# Reshaping a minibinder for a helix-turn-helix protein

The target is a helix-turn-helix protein from Gammaproteobacteria, or possibly one domain of it: MSTQSRHYSKQTEAALQHFANLLSIARKERKMTIKELTDKLQVSRTTTGKLMSGDPAVGVGLYFEAARILRVDLFDQDPSRLELKKRSSEKMEKLLPRRVRNQKAKINNDF

The starting design is a 72-residue minibinder: SPEEERRKEEYLRDMTALAREAERAIRSAPDEDKRAIVLRYVERGRELNEKYGMPGELFNFFVELLKAVADN

The predicted pose of the binder on its target:
Amino acid sequence: MSTQSRHYSKQTEAALQHFANLLSIARKERKMTIKELTDKLQVSRTTTGKLMSGDPAVGVGLYFEAARILRVDLFDQDPSRLELKKRSSEKMEKLLPRRVRNQKAKINNDF
Amino acid sequence: SPEEERRKEEYLRDMTALAREAERAIRSAPDEDKRAIVLRYVERGRELNEKYGMPGELFNFFVELLKAVADN
């Protein structure tokens, strides 16, 4: 019945999971251990684990700091690769219903 | 190229600073003001994208993270 988080939309969770996947790829490419990343971020290992799993409760700044430390390549963009990655992440969720999460779809303008 | 790497570094630095500023502003605002604040910061993030010519996923993450802060 409820979504995966009572505070977050499915779109938000999917986006954060994708961000976390990019962080994980960058960390592995640099051969950086979780301990080394934790030390550079100056947080607990538990917090690093939440970041690497896309937990929305992790502070916004930490995601961006990790992207800076790992030099995540968010600028080199084959649009089809980005779309495939998003769809793969959503399929891994397997139980995501197609229903819209709330009807108050904000007036976000669609940006 | 060295110039591209510098632009990417500056963009990431600017976007990170904006995200931290936005999180503070959203968390300290009354609930009824949070959405307007999010929209203003999203607009500033879009301006950074245009300034640096950086399409992409970082801006999408910025938007979703600010929404998450506001929805808590």

Binder helices 1 and 3 cover a hydrophobic patch built around target Phe64, with Phe19, Val60 and Leu74 nearby. Polar target residues, including Tyr8, Thr12, Glu65 and Arg68, line its rim.

All structures and outcomes here are a model's predictions, and none has been measured. Each step applies one or two swaps to the best design so far and is compared with it; swaps carry forward only where stated.

## Step 1: A68N

With A68N, the design ranks higher, and the swap is kept. Binder Ala68, late in helix 3, touches only target Tyr8, while asparagine also reaches Thr12. A small polar group plausibly suits this rim, though the binder also shifts, and its Glu64 loses a hydrogen bond to target Thr12.

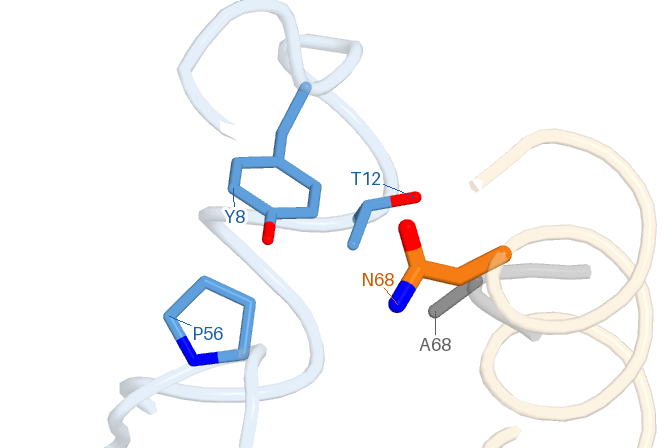
A68N beside target Tyr8, Thr12 and Pro56, with the old side chain gray, the new one orange and the target blue. Only one of the repeated predictions is pictured each time, with dashes for its possible hydrogen bonds; the description keeps to bonds found in a majority of the models.

## Step 2: R20Y

R20Y ranks far higher and carries forward. In helix 1, binder Arg20 lies against target Gly61 and forms a salt bridge with Glu65. Tyrosine packs against both and hydrogen-bonds to the glutamate. Its flat ring probably covers the surface left open by glycine better than a flexible arginine does.

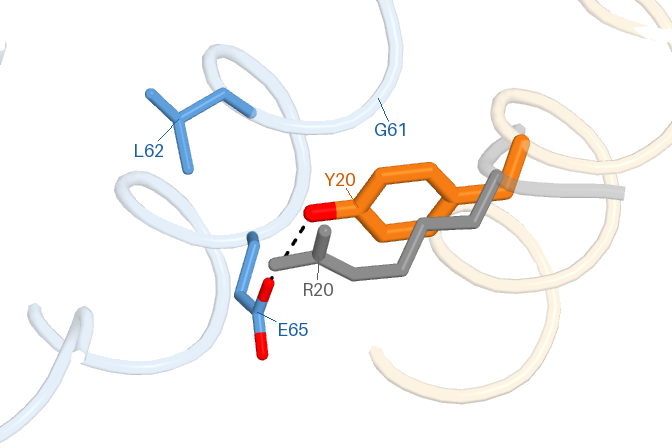
R20Y with target Gly61, Leu62 and Glu65.

## Step 3: R13E and Y20M

Together, R13E and Y20M rank far lower. Binder Met20 still touches target Gly61 but gives up both packing and hydrogen bonding with Glu65. Binder Glu13 meets target Arg68, which the original arginine only grazes. Losing the tyrosine is a likely cause, although the two swaps are not tested separately.

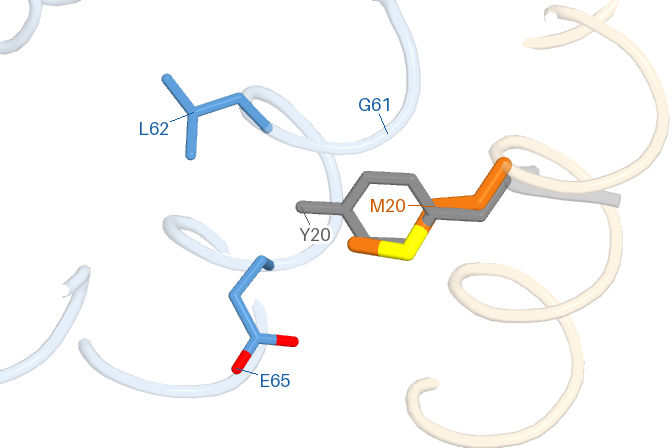
Y20M near target Gly61, Leu62 and Glu65.

## Step 4: N68A

Restoring alanine with N68A leaves the design ranked lower. The shorter side chain keeps target Tyr8 but no longer reaches Thr12. This mirrors step 1 and suggests that binder Asn68 remains useful with Tyr20 in place.

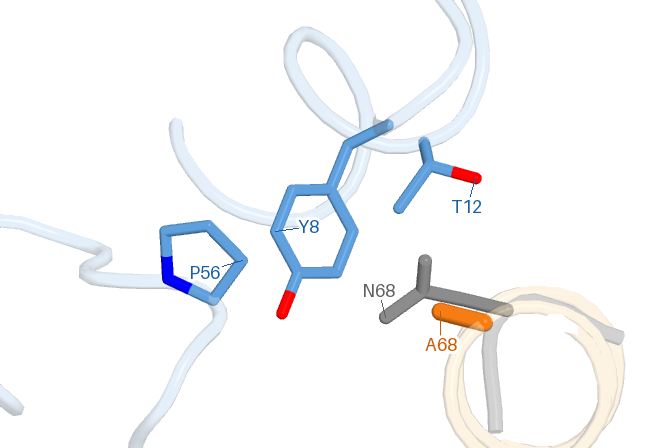
N68A beside target Tyr8, Thr12 and Pro56.

## Step 5: M54I and G56Y

The pair M54I and G56Y ranks lower. In the binder's loop, Ile54 gains contacts with target Leu74 and Phe75, while position 56 finds no steady partner before or after. Meanwhile, binder Leu58 loses target Phe64, so the pair may trade central packing for less valuable packing at the edge.

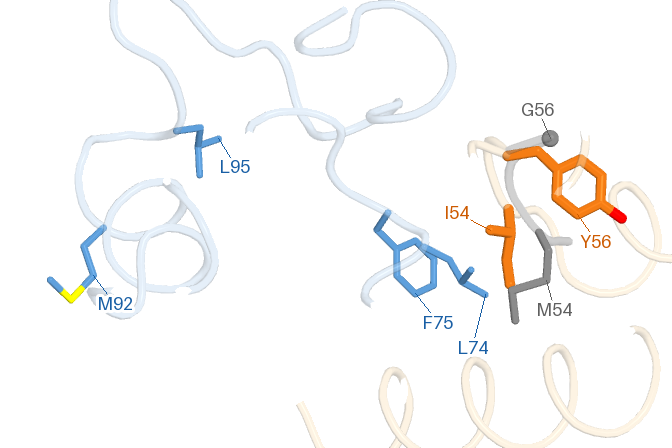
M54I and G56Y with target Leu74, Phe75, Met92 and Leu95.

## Step 6: D31K and F61Y

Combining D31K with F61Y ranks higher, and both swaps are kept. Binder position 31, in helix 2, has no steady target contact either way. In helix 3, Tyr61 retains the phenylalanine's contacts with target Ala15, His18 and Phe19 but drops Leu22. These contacts do not explain the gain, and neither swap can take sole credit.

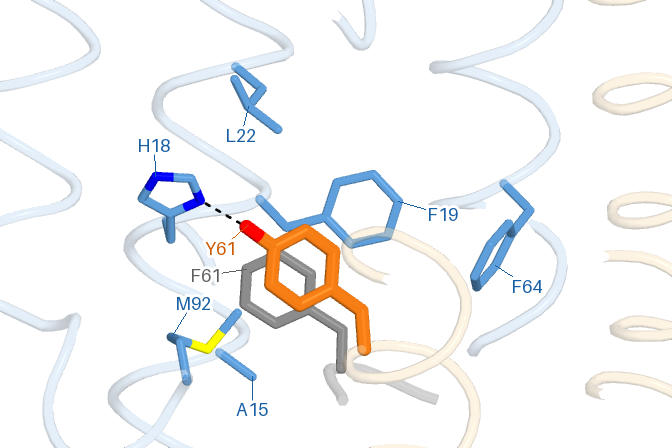
F61Y among target Ala15, His18, Phe19 and Leu22.

## Step 7: L12Y and E57Q

A design carrying L12Y and E57Q ranks lower. Binder Tyr12 keeps the leucine's contacts with target Ala67 and Arg68 and adds a hydrogen bond to the Val72 backbone. Binder Gln57 touches target Leu74 but lacks the glutamate's salt bridge to Lys85. Another bridge, from binder Glu9 to target Arg71, also disappears. The lost charge pairs may outweigh the new bond.

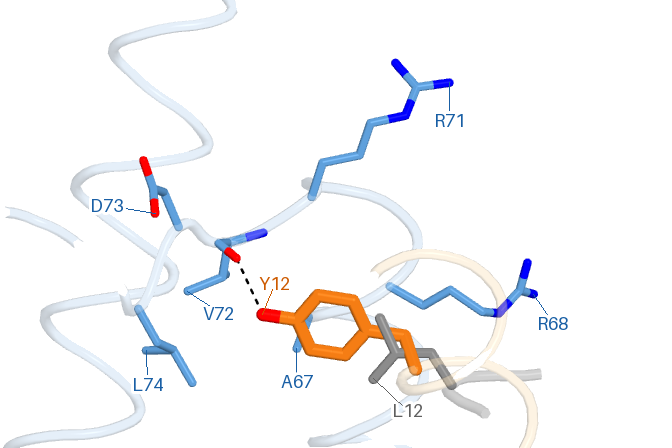
L12Y near target Ala67, Arg68, Arg71 and Val72.

## Step 8: E23P

E23P ranks about the same. Binder Glu23, in helix 1, packs against target Gly59 and Val60 and hydrogen-bonds to the backbone of Val60 and Gly61. Proline keeps only the Val60 packing. The binder shifts, however, gaining contacts with target Phe111 and a backbone hydrogen bond between its own Ala19 and target Gly61, which may compensate.

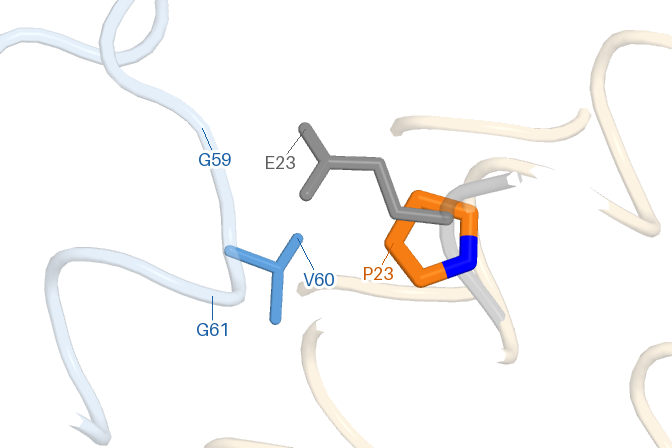
E23P beside target Gly59, Val60 and Gly61.

## Step 9: L66P and N72F

With L66P and N72F, the design ranks far lower and cannot be placed reliably on the target. Beforehand, binder Leu66 only brushes target Val60, and binder Asn72 skims target Arg6, His7 and Tyr8. With so little contact at stake, a plausible cause is disruption of helix 3 by proline, which cannot donate a backbone hydrogen bond.

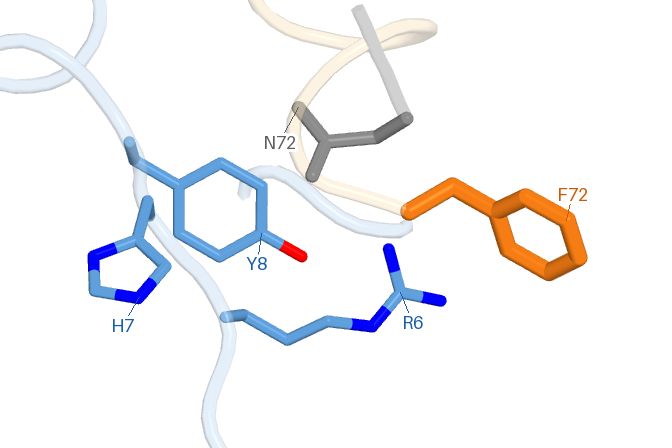
N72F, overlaid on the earlier design's pose, near target Arg6, His7 and Tyr8.

## Step 10: F62V

The single swap F62V ranks far lower. Both side chains reach from helix 3 to target Phe64, so the partner is unchanged. Valine is much smaller and less suited to helices, and it probably leaves the center of the interface loosely filled.

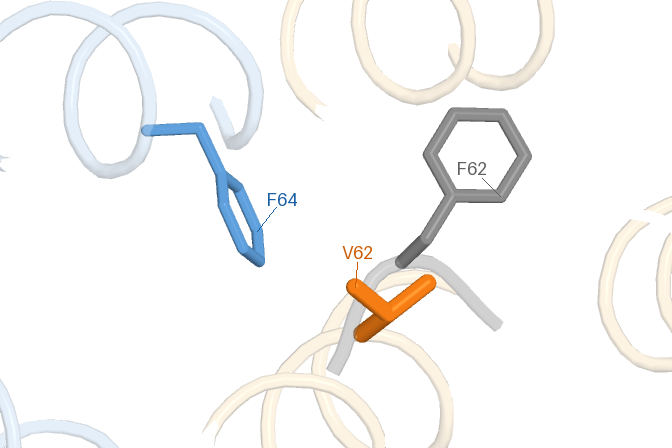
F62V against target Phe64.

## Step 11: Y61L

Y61L leaves the ranking essentially unchanged. Like tyrosine, leucine rests on target Ala15, His18 and Phe19, and binder Glu57 now touches target His18 and Leu22. Hydrophobic bulk seems sufficient here, even without a ring or hydroxyl.

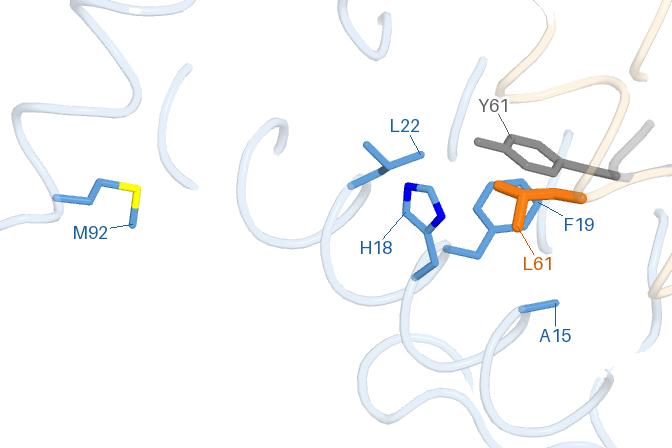
Y61L among target Ala15, His18, Phe19 and Leu22.

## Step 12: K8G and E64Q

K8G plus E64Q ranks about level with the best design so far. Glycine gives up most of binder Lys8's contact with target Phe75, but binder Glu4 picks up that ring. Binder Gln64 touches target Ala15 just as glutamate does, suggesting that the charge matters little.

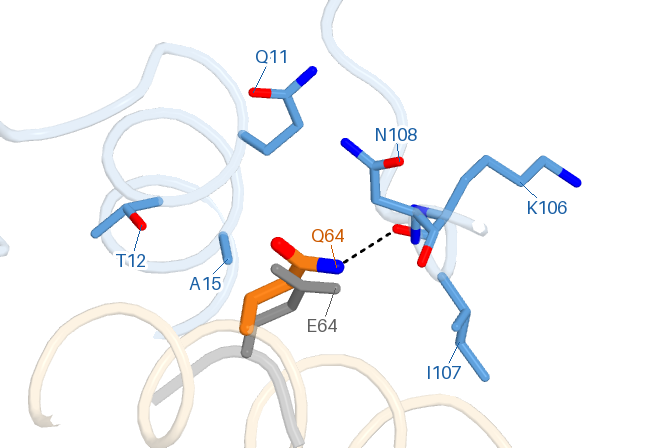
E64Q near target Gln11, Thr12 and Ala15.

## Step 13: E64Y

After E64Y, the design ranks lower. Tyrosine keeps the contact with target Ala15 and adds Gln11, so lost contacts are not the explanation. A bulky ring may suit this polar edge less well than a flexible glutamate or glutamine.

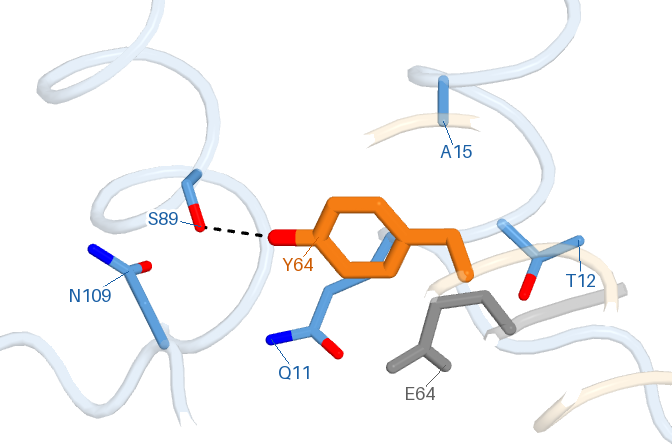
E64Y with target Gln11, Thr12 and Ala15.

## Step 14: Y61M and N72Q

Making Y61M and N72Q gives much the same rank. Binder Met61 holds target His18 and Phe19 but loses Ala15. At the binder's tip, Gln72 replaces glancing contacts with a hydrogen bond to target Arg6 and packing against Tyr8. The effects may cancel, or both may be small.

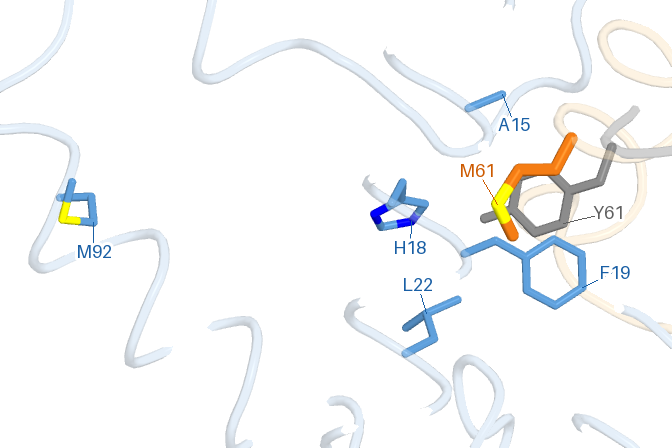
Y61M among target Ala15, His18, Phe19 and Leu22.

## Step 15: L65K

L65K ranks far lower, and the model finds no convincing arrangement for the complex. Binder Leu65 nestles among target Leu16, Phe19 and Val60. Lysine would bury a charge among these nonpolar side chains, probably at a steep cost for shedding its water.

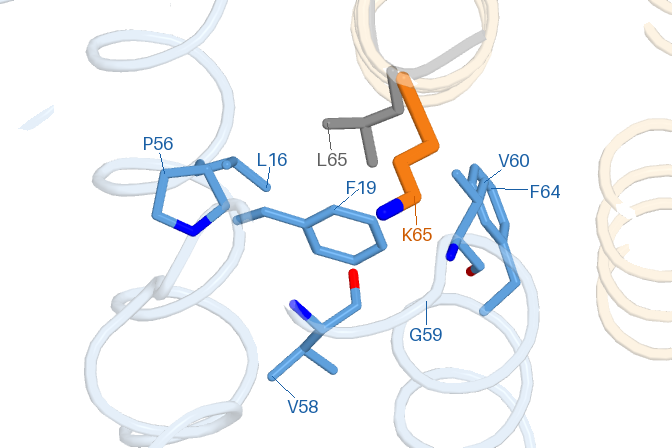
L65K, overlaid on the earlier design's pose, among target Leu16, Phe19, Val60 and Phe64.

## Step 16: Y11V and N72W

Y11V with N72W ranks far lower. Binder Tyr11 leans on target Leu74, whereas valine touches Phe75 instead. Binder Trp72 finds no steady partner where asparagine makes light contact, and binder Leu58 loses target Phe19. Looser hydrophobic packing may be responsible, but either swap could contribute.

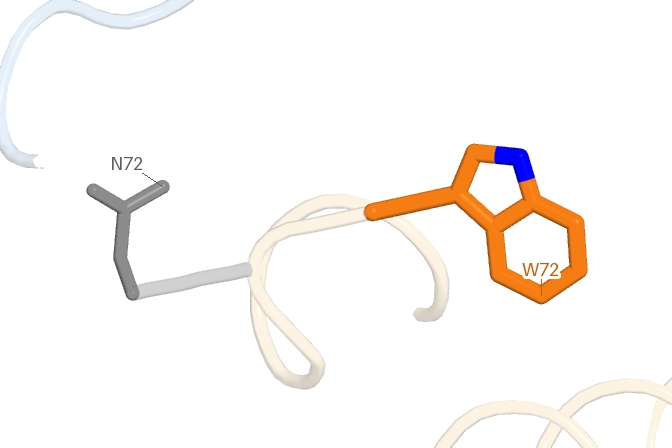
N72W, with the old binder overlaid on the new pose and no target residue close enough to draw.

## Step 17: Y20W

Y20W ranks about even with the best design so far. Tryptophan preserves the contact with target Gly61 and the hydrogen bond to Glu65, while its other packing moves from Glu65 to Leu62. This fits a preference for an aromatic ring that can donate a hydrogen bond, a combination that arginine and methionine lack.

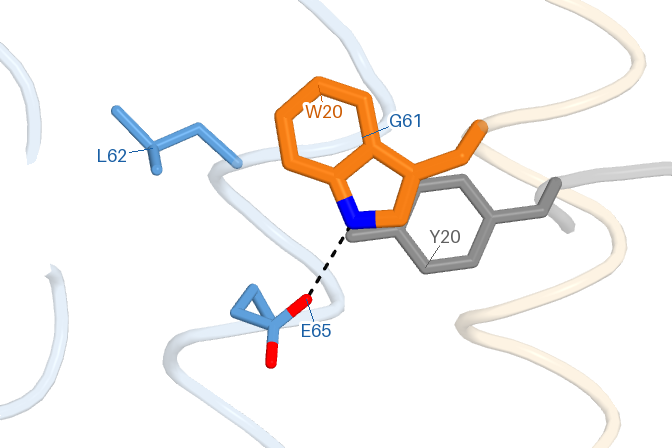
Y20W beside target Gly61, Leu62 and Glu65.

## Step 18: A19L and E23L

The swaps A19L and E23L rank far lower, leaving the binder's placement uncertain. Binder Ala19 sits against target Val60 and Phe64, where leucine may not fit. At binder position 23, leucine cannot reproduce the glutamate's hydrogen bonds to the target backbone. Since proline is tolerated there, crowding at position 19 is a reasonable but unproven suspect.

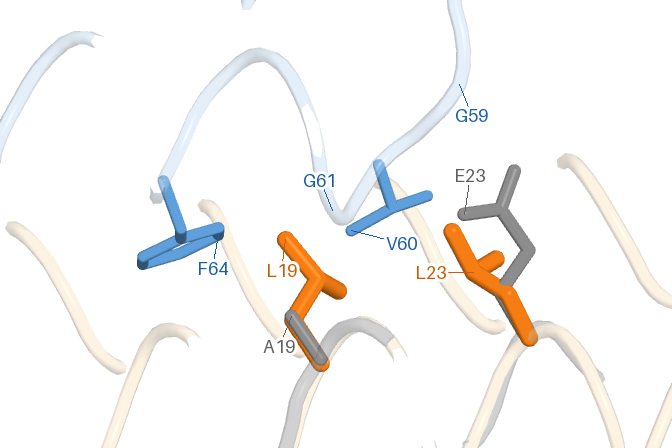
A19L and E23L, overlaid on the earlier design's pose, with target Gly59, Val60, Gly61 and Phe64.

## The best design and what this target wants

The best design comes from step 6 and carries R20Y, D31K, F61Y and A68N. It ranks far higher than the start, and its interface is predicted with confidence.

Its sequence is: SPEEERRKEEYLRDMTALAYEAERAIRSAPKEDKRAIVLRYVERGRELNEKYGMPGELFNYFVELLKNVADN

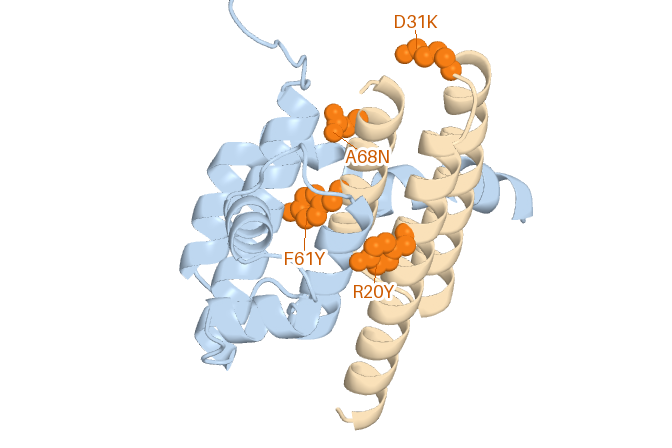
The whole complex, with the target pale blue, the binder pale orange and side chains that differ from the start as orange spheres.

The predictions favor a snug hydrophobic center, with binder Met15, Ala19, Leu58, Phe62 and Leu65 covering the patch around target Phe19, Val60 and Phe64. A large ring is preferred at binder position 62, a nonpolar side chain at 65, and probably a small one at 19.

At the rim, they favor tyrosine or tryptophan at binder position 20, lying over target Gly61 and bonding to Glu65. Asparagine suits binder position 68, where it meets target Tyr8 and Thr12 and, in the best design, hydrogen-bonds to the Pro56 backbone. Salt bridges to target Arg71 and Lys85 may be worth preserving, while binder position 61 accepts several sizable, mostly hydrophobic residues.

On the binder, the predictions argue against a charge at 65, a small side chain at 62 and tyrosine at 64. Paired swaps also suggest avoiding proline within helix 3 and extra bulk at 19.